Interviewer: The target is a winged helix-turn-helix domain-containing protein from an unclassified Alteromonas: MNKRTLPRQEQSTPHSIASSTLRDRQKIVEQLRKTKTNTIYFREKLGLISPAPRIKELRERGFVIATTPINARSQDGRLHRNVAEYCLISEPTTSSGECSKG

The starting binder is this nanobody: QVQLVESGGGSVQAGGSLRLSCVASGDTSNVWIVGWFRQAPGKEREGVAALRLVLDNTYYADSVKGRFTVSLDNAKNTVYLQMNSLKPEDTALYYCAADENGRRLSLRPGDYDYWGQGTQVTVSA

Computed backbone of the complex, before any changes:
């Protein structure tokens, strides 16, 4: 048993409001605010193994995100076709939602 | 199912500050908005502040704007309500609430799915 002391928790704690899913959604929004970003980049550079379910969740909550197929290279130099590239068009932020930023 | 626990309540003199904490347990993956509410004896529960977790945008009741700040601390996985310049009128039982809808920041109690048991804040003159 070479991991008896388990260095970190991989699940939500009893007193945590943030989850790994929340952090993944935050990372996606933070990245897409900067530039459109493809699935390989999310996986290799940001550690987001499955960005598509997170994108679906964001769309369900009012984010407008476009998807375009592109060709992209992975870190090993291999070319991948039909890689999803996401572009953030709008967020469900302050406008007619009666929100105020503090 | 999500369980919420508030802490950080107490007694303070007018002009003082308190910071409330809200932690969650259970399946928190679908919590999108956290709200703070308060209820004084004999009054209806009223919304104080709301925070959309993924965007860090906020909404405040007019009575607390400029004095209260709601925030998420990702490192501690905790939502805070920082209450400054407290007044006796702020005396109430404060509740944390969670909304899985996620589309609109709301101060309406009926828009929230899960509730904590509350933490008492008492502000003396």
């Amino acid at each position: 048993m070479n991991k008896r002391t388990l260095p970190r928790q991989e699940q939500s704690t009893p007193h945590s409001i943030a989850s790994s899913t929340l952090r993944d959604r935050q990372k996606i929004v933070e990245q897409l605010r900067k530039t459109k970003t493809n699935t390989i980049y999310f996986r290799e550079k940001l550690g987001l193994i499955s960005p598509a379910p997170r994108i679906k969740e964001l769309r369900e909550r009012g984010f407008v995100i476009a998807t375009t197929p592109i060709n992209a290279r992975s870190q090993d130099g291999r070319l991948h076709r039909n890689v999803a590239e996401y572009c953030l068009i709008s967020e469900p932020t302050t406008s007619s939602g009666e929100c105020s930023k503090g | 199912q999500v369980q919420l626990v508030e802490s950080g309540g107490g007694s303070v003199q007018a002009g003082g500050s308190l910071r409330l904490s809200c932690v969650a347990s259970g399946d928190t993956s679908n919590v999108w908005i956290v709200g703070w509410f308060r209820q004084a004896p004999g009054k209806e529960r009223e919304g104080v502040a709301a925070l959309r977790l993924v965007l860090d945008n906020t909404y405040y009741a007019d009575s607390v704007k400029g004095r209260f700040t709601v925030s998420l601390d990702n490192a501690k996985n905790t939502v805070y309500l920082q209450m400054n310049s407290l007044k006796p009128e702020d005396t109430a039982l404060y509740y944390c609430a969670a909304d899985e809808n996620g589309r609109r920041l709301s101060l309406r109690p009926g828009d929230y799915d899960y509730w904590g048991q509350g933490t008492q804040v008492t502000v003396s003159a």

How does it sit?

Designer: Numbering each chain sequentially, Trp32 in CDR1 lies against the target's helical residues Arg25, Glu57, Leu58 and Arg61. In CDR2, Leu53, Val54 and Leu55 cover target Leu22, Gln26, Phe63 and Glu91. CDR3 reaches target Glu60 and Arg61, and the framework meets the loop around target Ile17. All structures and outcomes here are computed, with no binder made or measured.

Interviewer: What does W32D+N101R+R103L+R104N do?

Designer: Besides Trp32, it replaces Arg103, which hydrogen-bonds to target Glu60's backbone, and two peripheral residues. Predicted affinity falls sharply, and no reliable pose emerges. Losing the broad aromatic ring is a plausible cause, though not an isolated one.

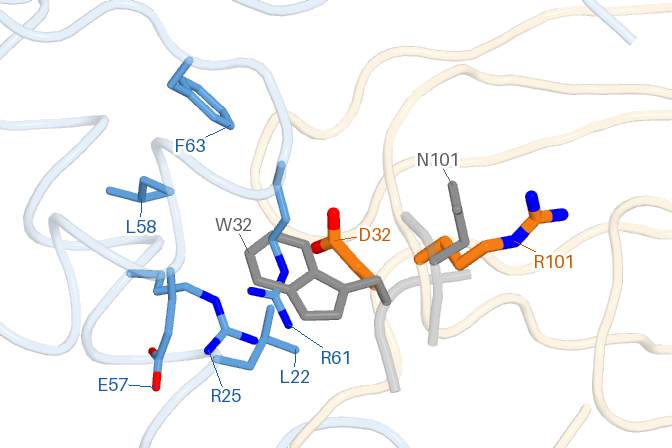
W32D+N101R near target Arg25, Glu57 and Arg61, with old side chains gray, new ones orange and target residues blue. Here and below, any dashes link polar atoms that lie close in one sampled model; the text follows the consensus of the predictions, so the two can differ.

Interviewer: And R52S+T58S?

Designer: Arg52 grazes target Pro92 and Thr93, while Thr58 has no steady partner. Predicted affinity falls steeply and the placement becomes uncertain, which such light contacts don't explain.

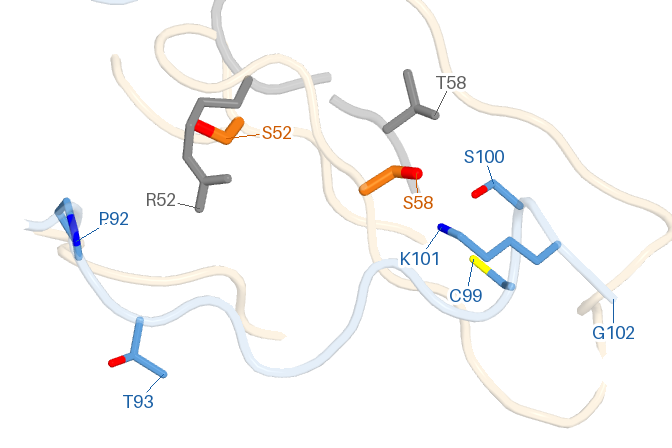
R52S+T58S near target Pro92, Thr93 and Cys99.

Interviewer: What about N30P+L53A+Y59R+R104P?

Designer: Leu53 rests on target Leu22, and Tyr59 on target Glu98 and Cys99. The step brings a large fall in predicted affinity, without a dependable pose. Alanine may give up nonpolar packing, and the prolines may distort their loops.

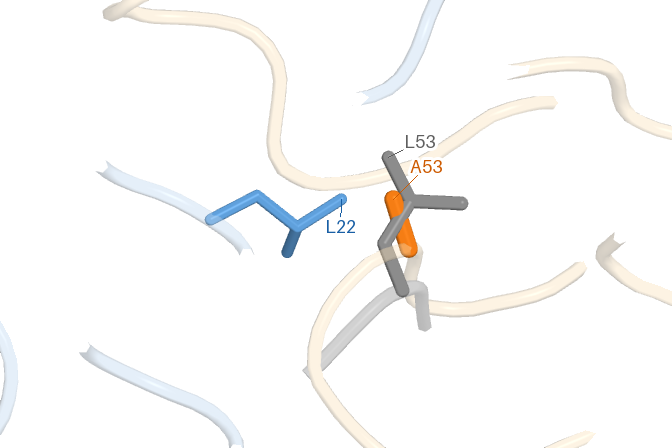
L53A beside target Leu22, overlaid on the baseline pose.

Interviewer: How does S29R+V34F fare?

Designer: Ser29 touches target Thr21 and Arg25, and Val34 meets target Ile17. Predicted affinity falls far, leaving no clear pose. Either replacement may be too bulky.

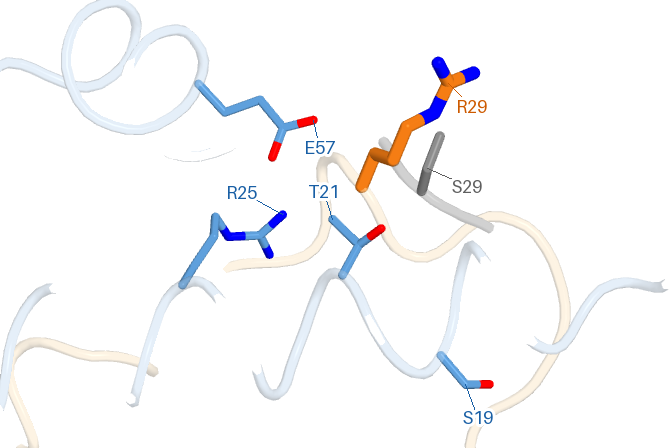
S29R near target Ser19, Thr21 and Arg25.

Interviewer: And V34L+L105F?

Designer: This pairs that Ile17 contact with binder Leu105, which has no steady partner. Predicted affinity falls. Leu34 loses the contact, the pose shifts, and Val54 leaves target Gln26 and Phe63. Position 34 may prefer its compact valine.

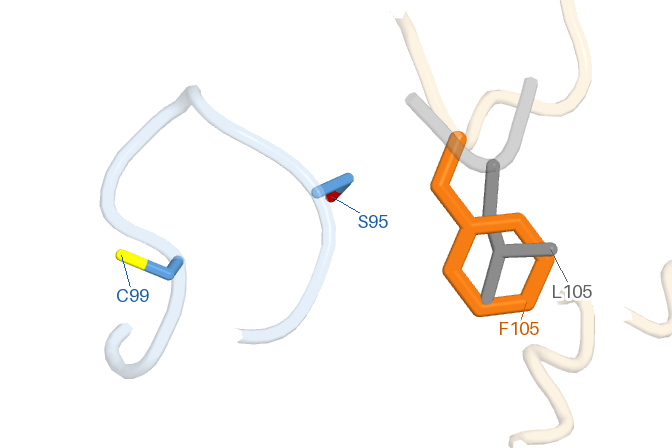
L105F near target Ser95 and Cys99.

Interviewer: What happens with V54I+N57S+R104G+L105I?

Designer: Only Val54 is closely engaged, against target Arg25, Gln26 and Phe63. There is a steep fall in predicted affinity and no trustworthy pose. Isoleucine could crowd that site, or glycine could loosen CDR3.

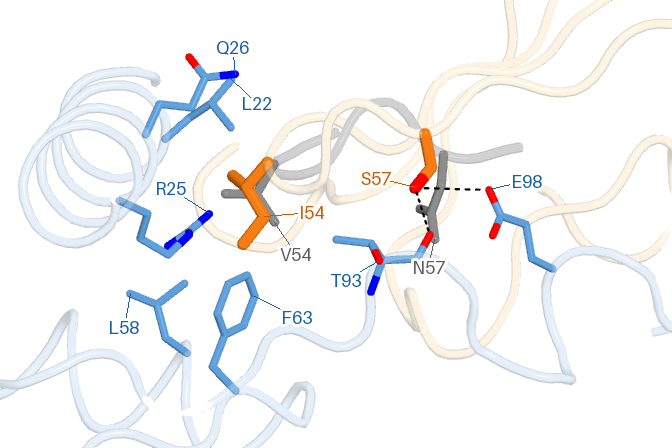
V54I+N57S near target Gln26, Phe63 and Thr93.

Interviewer: And L105M alone?

Designer: Leu105 has no lasting contact to lose. Predicted affinity falls, so the start remains the baseline. Methionine brushes target Cys99 and the pose moves, parting Val54 from target Phe63 and Leu55 from target Glu91, which probably accounts for the cost.

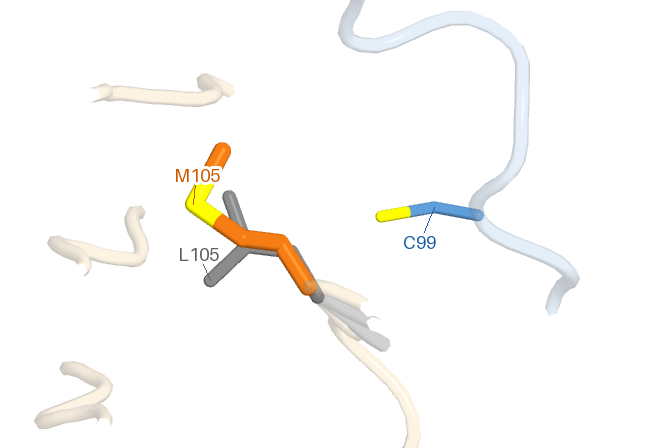
L105M beside target Cys99.

Interviewer: What does S29D+R52L+N57L+N101D do?

Designer: Ser29 sits on target Thr21, Arg52 and Asn57 skim the target loop around Pro92, and Asn101 grazes target Arg61. Predicted affinity rises, making this the baseline. Asp29 hydrogen-bonds to target Ser19 and Thr21, Leu57 rests against target Thr93, and Asp101 takes over binder Glu100's backbone bond to Arg61. A carboxylate suits those two hydroxyl-bearing residues and likely helps, though the four changes share the credit.

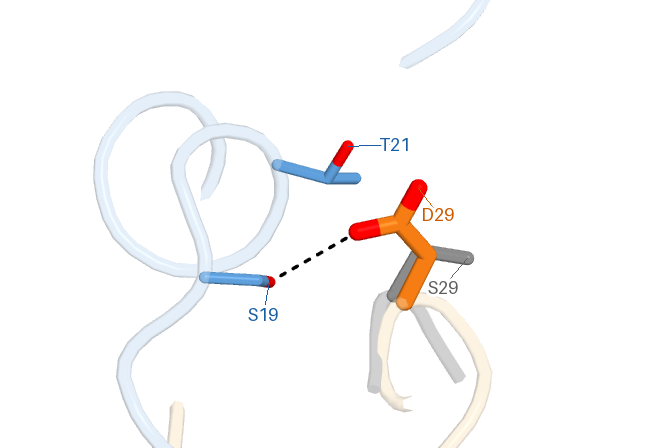
S29D beside target Ser19 and Thr21.

Interviewer: From there, what about G26N+L55Y+L57F+T58D?

Designer: Leu55 contacts target Phe63, Glu91 and Pro92, Leu57 has target Thr93, and the others touch lightly. Predicted affinity falls heavily, with the pose unresolved. Two aromatic rings may overfill this surface.

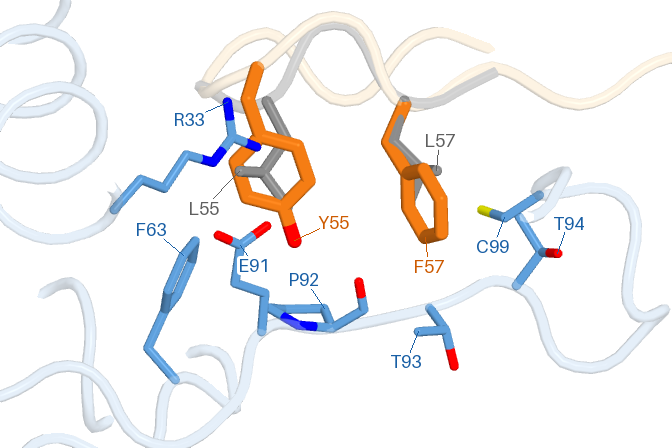
L55Y+L57F overlaid on the baseline pose, near target Phe63, Glu91 and Thr93.

Interviewer: And D29S+L52R+L57N+G110S?

Designer: This reverses three changes, including the aspartate bonded to target Ser19 and Thr21, and replaces the unengaged Gly110. Predicted affinity falls. Ser29 keeps only its backbone bond to target Arg25, and Asn57 moves to target Thr94. The lost hydrogen bonds probably contribute.

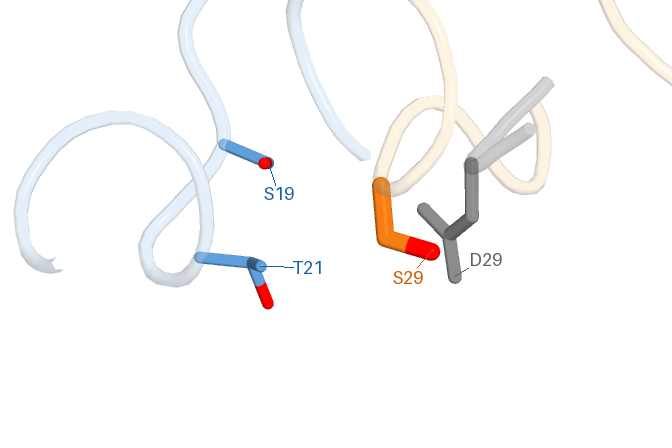
D29S beside target Ser19 and Thr21.

Interviewer: How about L53I+L57K+R103N+L105I?

Designer: Leu53 lies against target Ile17 and Leu22, Leu57 against target Thr93, and Arg103 against target Glu60. Predicted affinity falls sharply, and no convincing pose remains. Disturbing three contacts together may be too much.

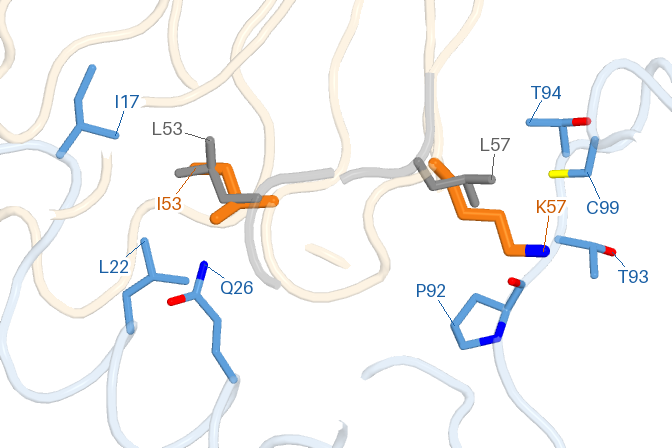
L53I+L57K overlaid on the baseline pose, near target Ile17, Leu22 and Thr93.

Interviewer: What does S106H do?

Designer: Ser106 makes no consistent target contact. The fall in predicted affinity is large. Histidine makes none either, but binder contacts with target His15 and Ser16 are lost, and the backbone bond to target Arg61 returns to Glu100. The effect seems indirect, perhaps through CDR3's shape.

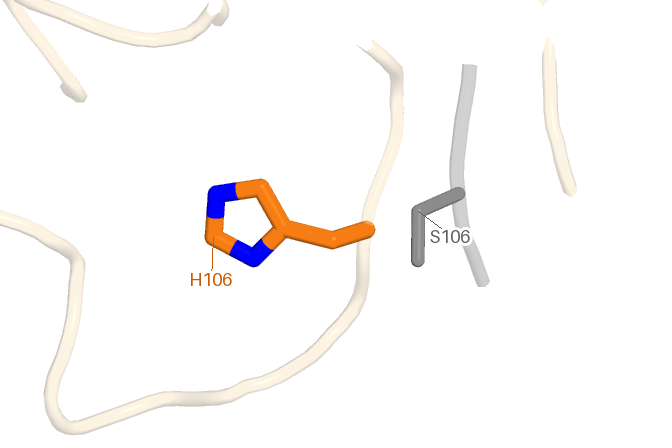
S106H, with no target residue close enough to draw.

Interviewer: And D29Y?

Designer: Asp29 holds target Ser19 and Thr21. Predicted affinity falls steeply, with no reliable placement. Tyrosine is probably too large to reproduce those short-range bonds.

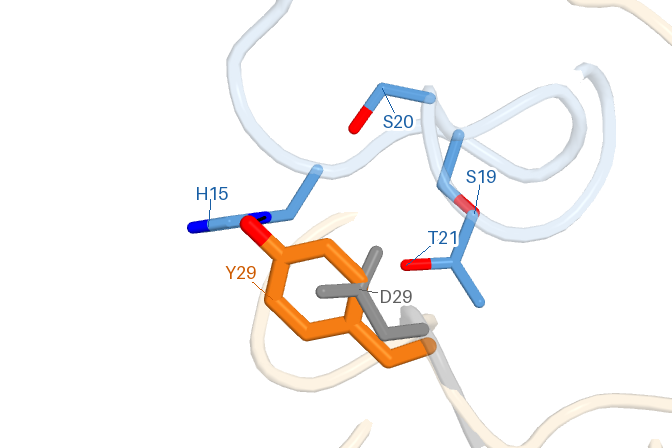
D29Y near target His15, Ser19 and Thr21.

Interviewer: What about T58V?

Designer: Thr58 just reaches target Thr94. Predicted affinity holds about level, and the baseline keeps threonine. Valine touches equally lightly, suggesting that the hydroxyl matters little.

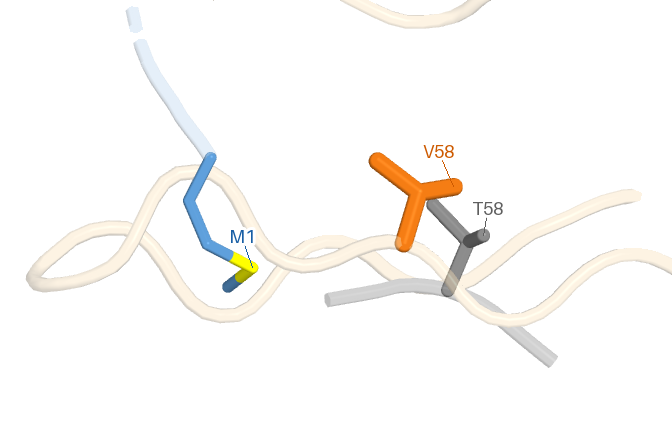
T58V with target Met1.

Interviewer: And D56G+L105M?

Designer: Asp56 has no steady partner, and Leu105 now brushes target Thr94. Predicted affinity rises, and both changes enter the baseline. Neither gains a contact, so the interface offers no clear explanation. Because L105M alone is unfavorable in the starting design, glycine's flexibility or the removed charge may be responsible, but the background differs too.

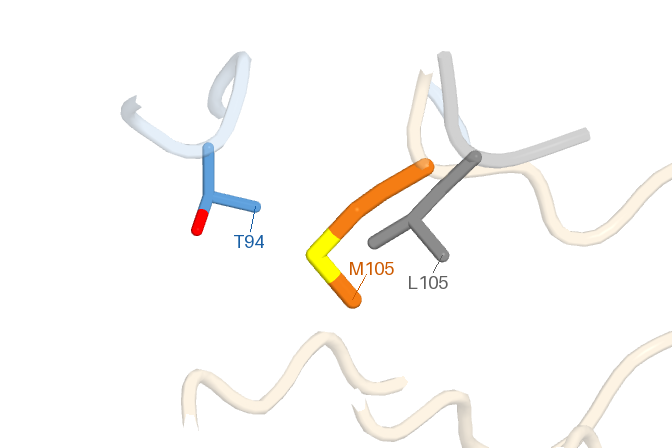
L105M beside target Thr94.

Interviewer: How does L55R+Y59K+R103E+L107I fare?

Designer: Leu55 meets target Phe63, Glu91 and Pro92, Tyr59 meets target Cys99, and Arg103 bonds to target Glu60. Predicted affinity falls. Arg55 gains a salt bridge to target Glu91 but approaches target Arg33, while Lys59 and Glu103 make only glancing contacts. Repulsion and lost contacts may outweigh the bridge.

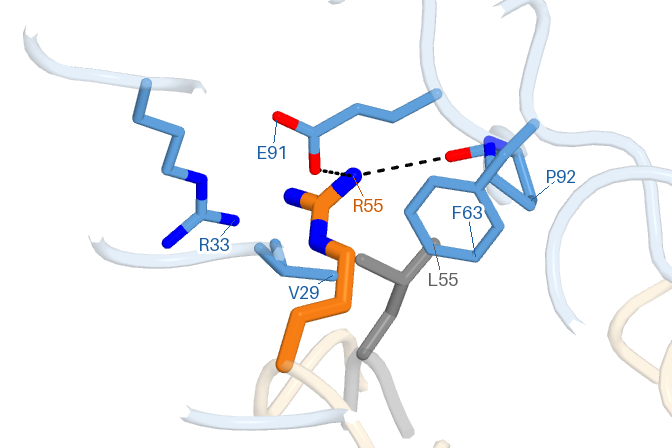
L55R near target Arg33, Phe63 and Glu91.

Interviewer: And L55N?

Designer: This replaces only that leucine, beside target Phe63 and Glu91. Predicted affinity rises, and the change is kept. Asn55 stays against Phe63, hydrogen-bonds to Glu91 and makes a backbone bond to target Arg33, while Val54 gains target Leu58. A neutral amide likely suits a site flanked by opposite charges.

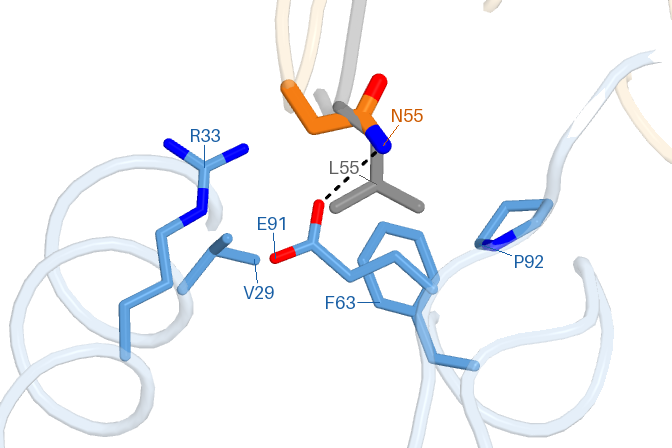
L55N near target Arg33, Phe63 and Glu91.

Interviewer: Which design is best overall?

Designer: The one carrying S29D+R52L+L55N+D56G+N57L+N101D+L105M, with a confidently modelled interface and predicted affinity far above the start: QVQLVESGGGSVQAGGSLRLSCVASGDTDNVWIVGWFRQAPGKEREGVAALLLVNGLTYYADSVKGRFTVSLDNAKNTVYLQMNSLKPEDTALYYCAADEDGRRMSLRPGDYDYWGQGTQVTVSA

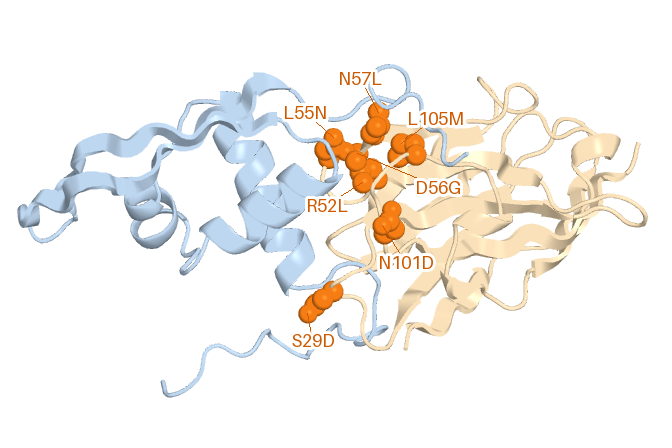
The final complex, with the target pale blue, the binder pale orange and side chains that differ from the start as orange spheres.

Interviewer: So what does this target want from a binder?

Designer: The predictions favor a nonpolar core: binder Trp32 against the target helices, Leu53 on target Ile17 and Leu22, Val54 on target Leu58 and Phe63, and Val34 with the framework around target Ile17. Those four positions change only in combinations, so their individual importance is inferred.

Around that core, they favor short polar side chains: aspartate at binder position 29 for target Ser19 and Thr21, and asparagine at binder position 55 between target Arg33 and Glu91. Leucine at binder position 57 appears to suit target Thr93.

They disfavor bulky residues at binder position 29 and, less certainly, at 34 and 55. They also argue against treating CDR3 positions 105 and 106 as free to vary, since changes there can rearrange contacts elsewhere while scarcely touching the target.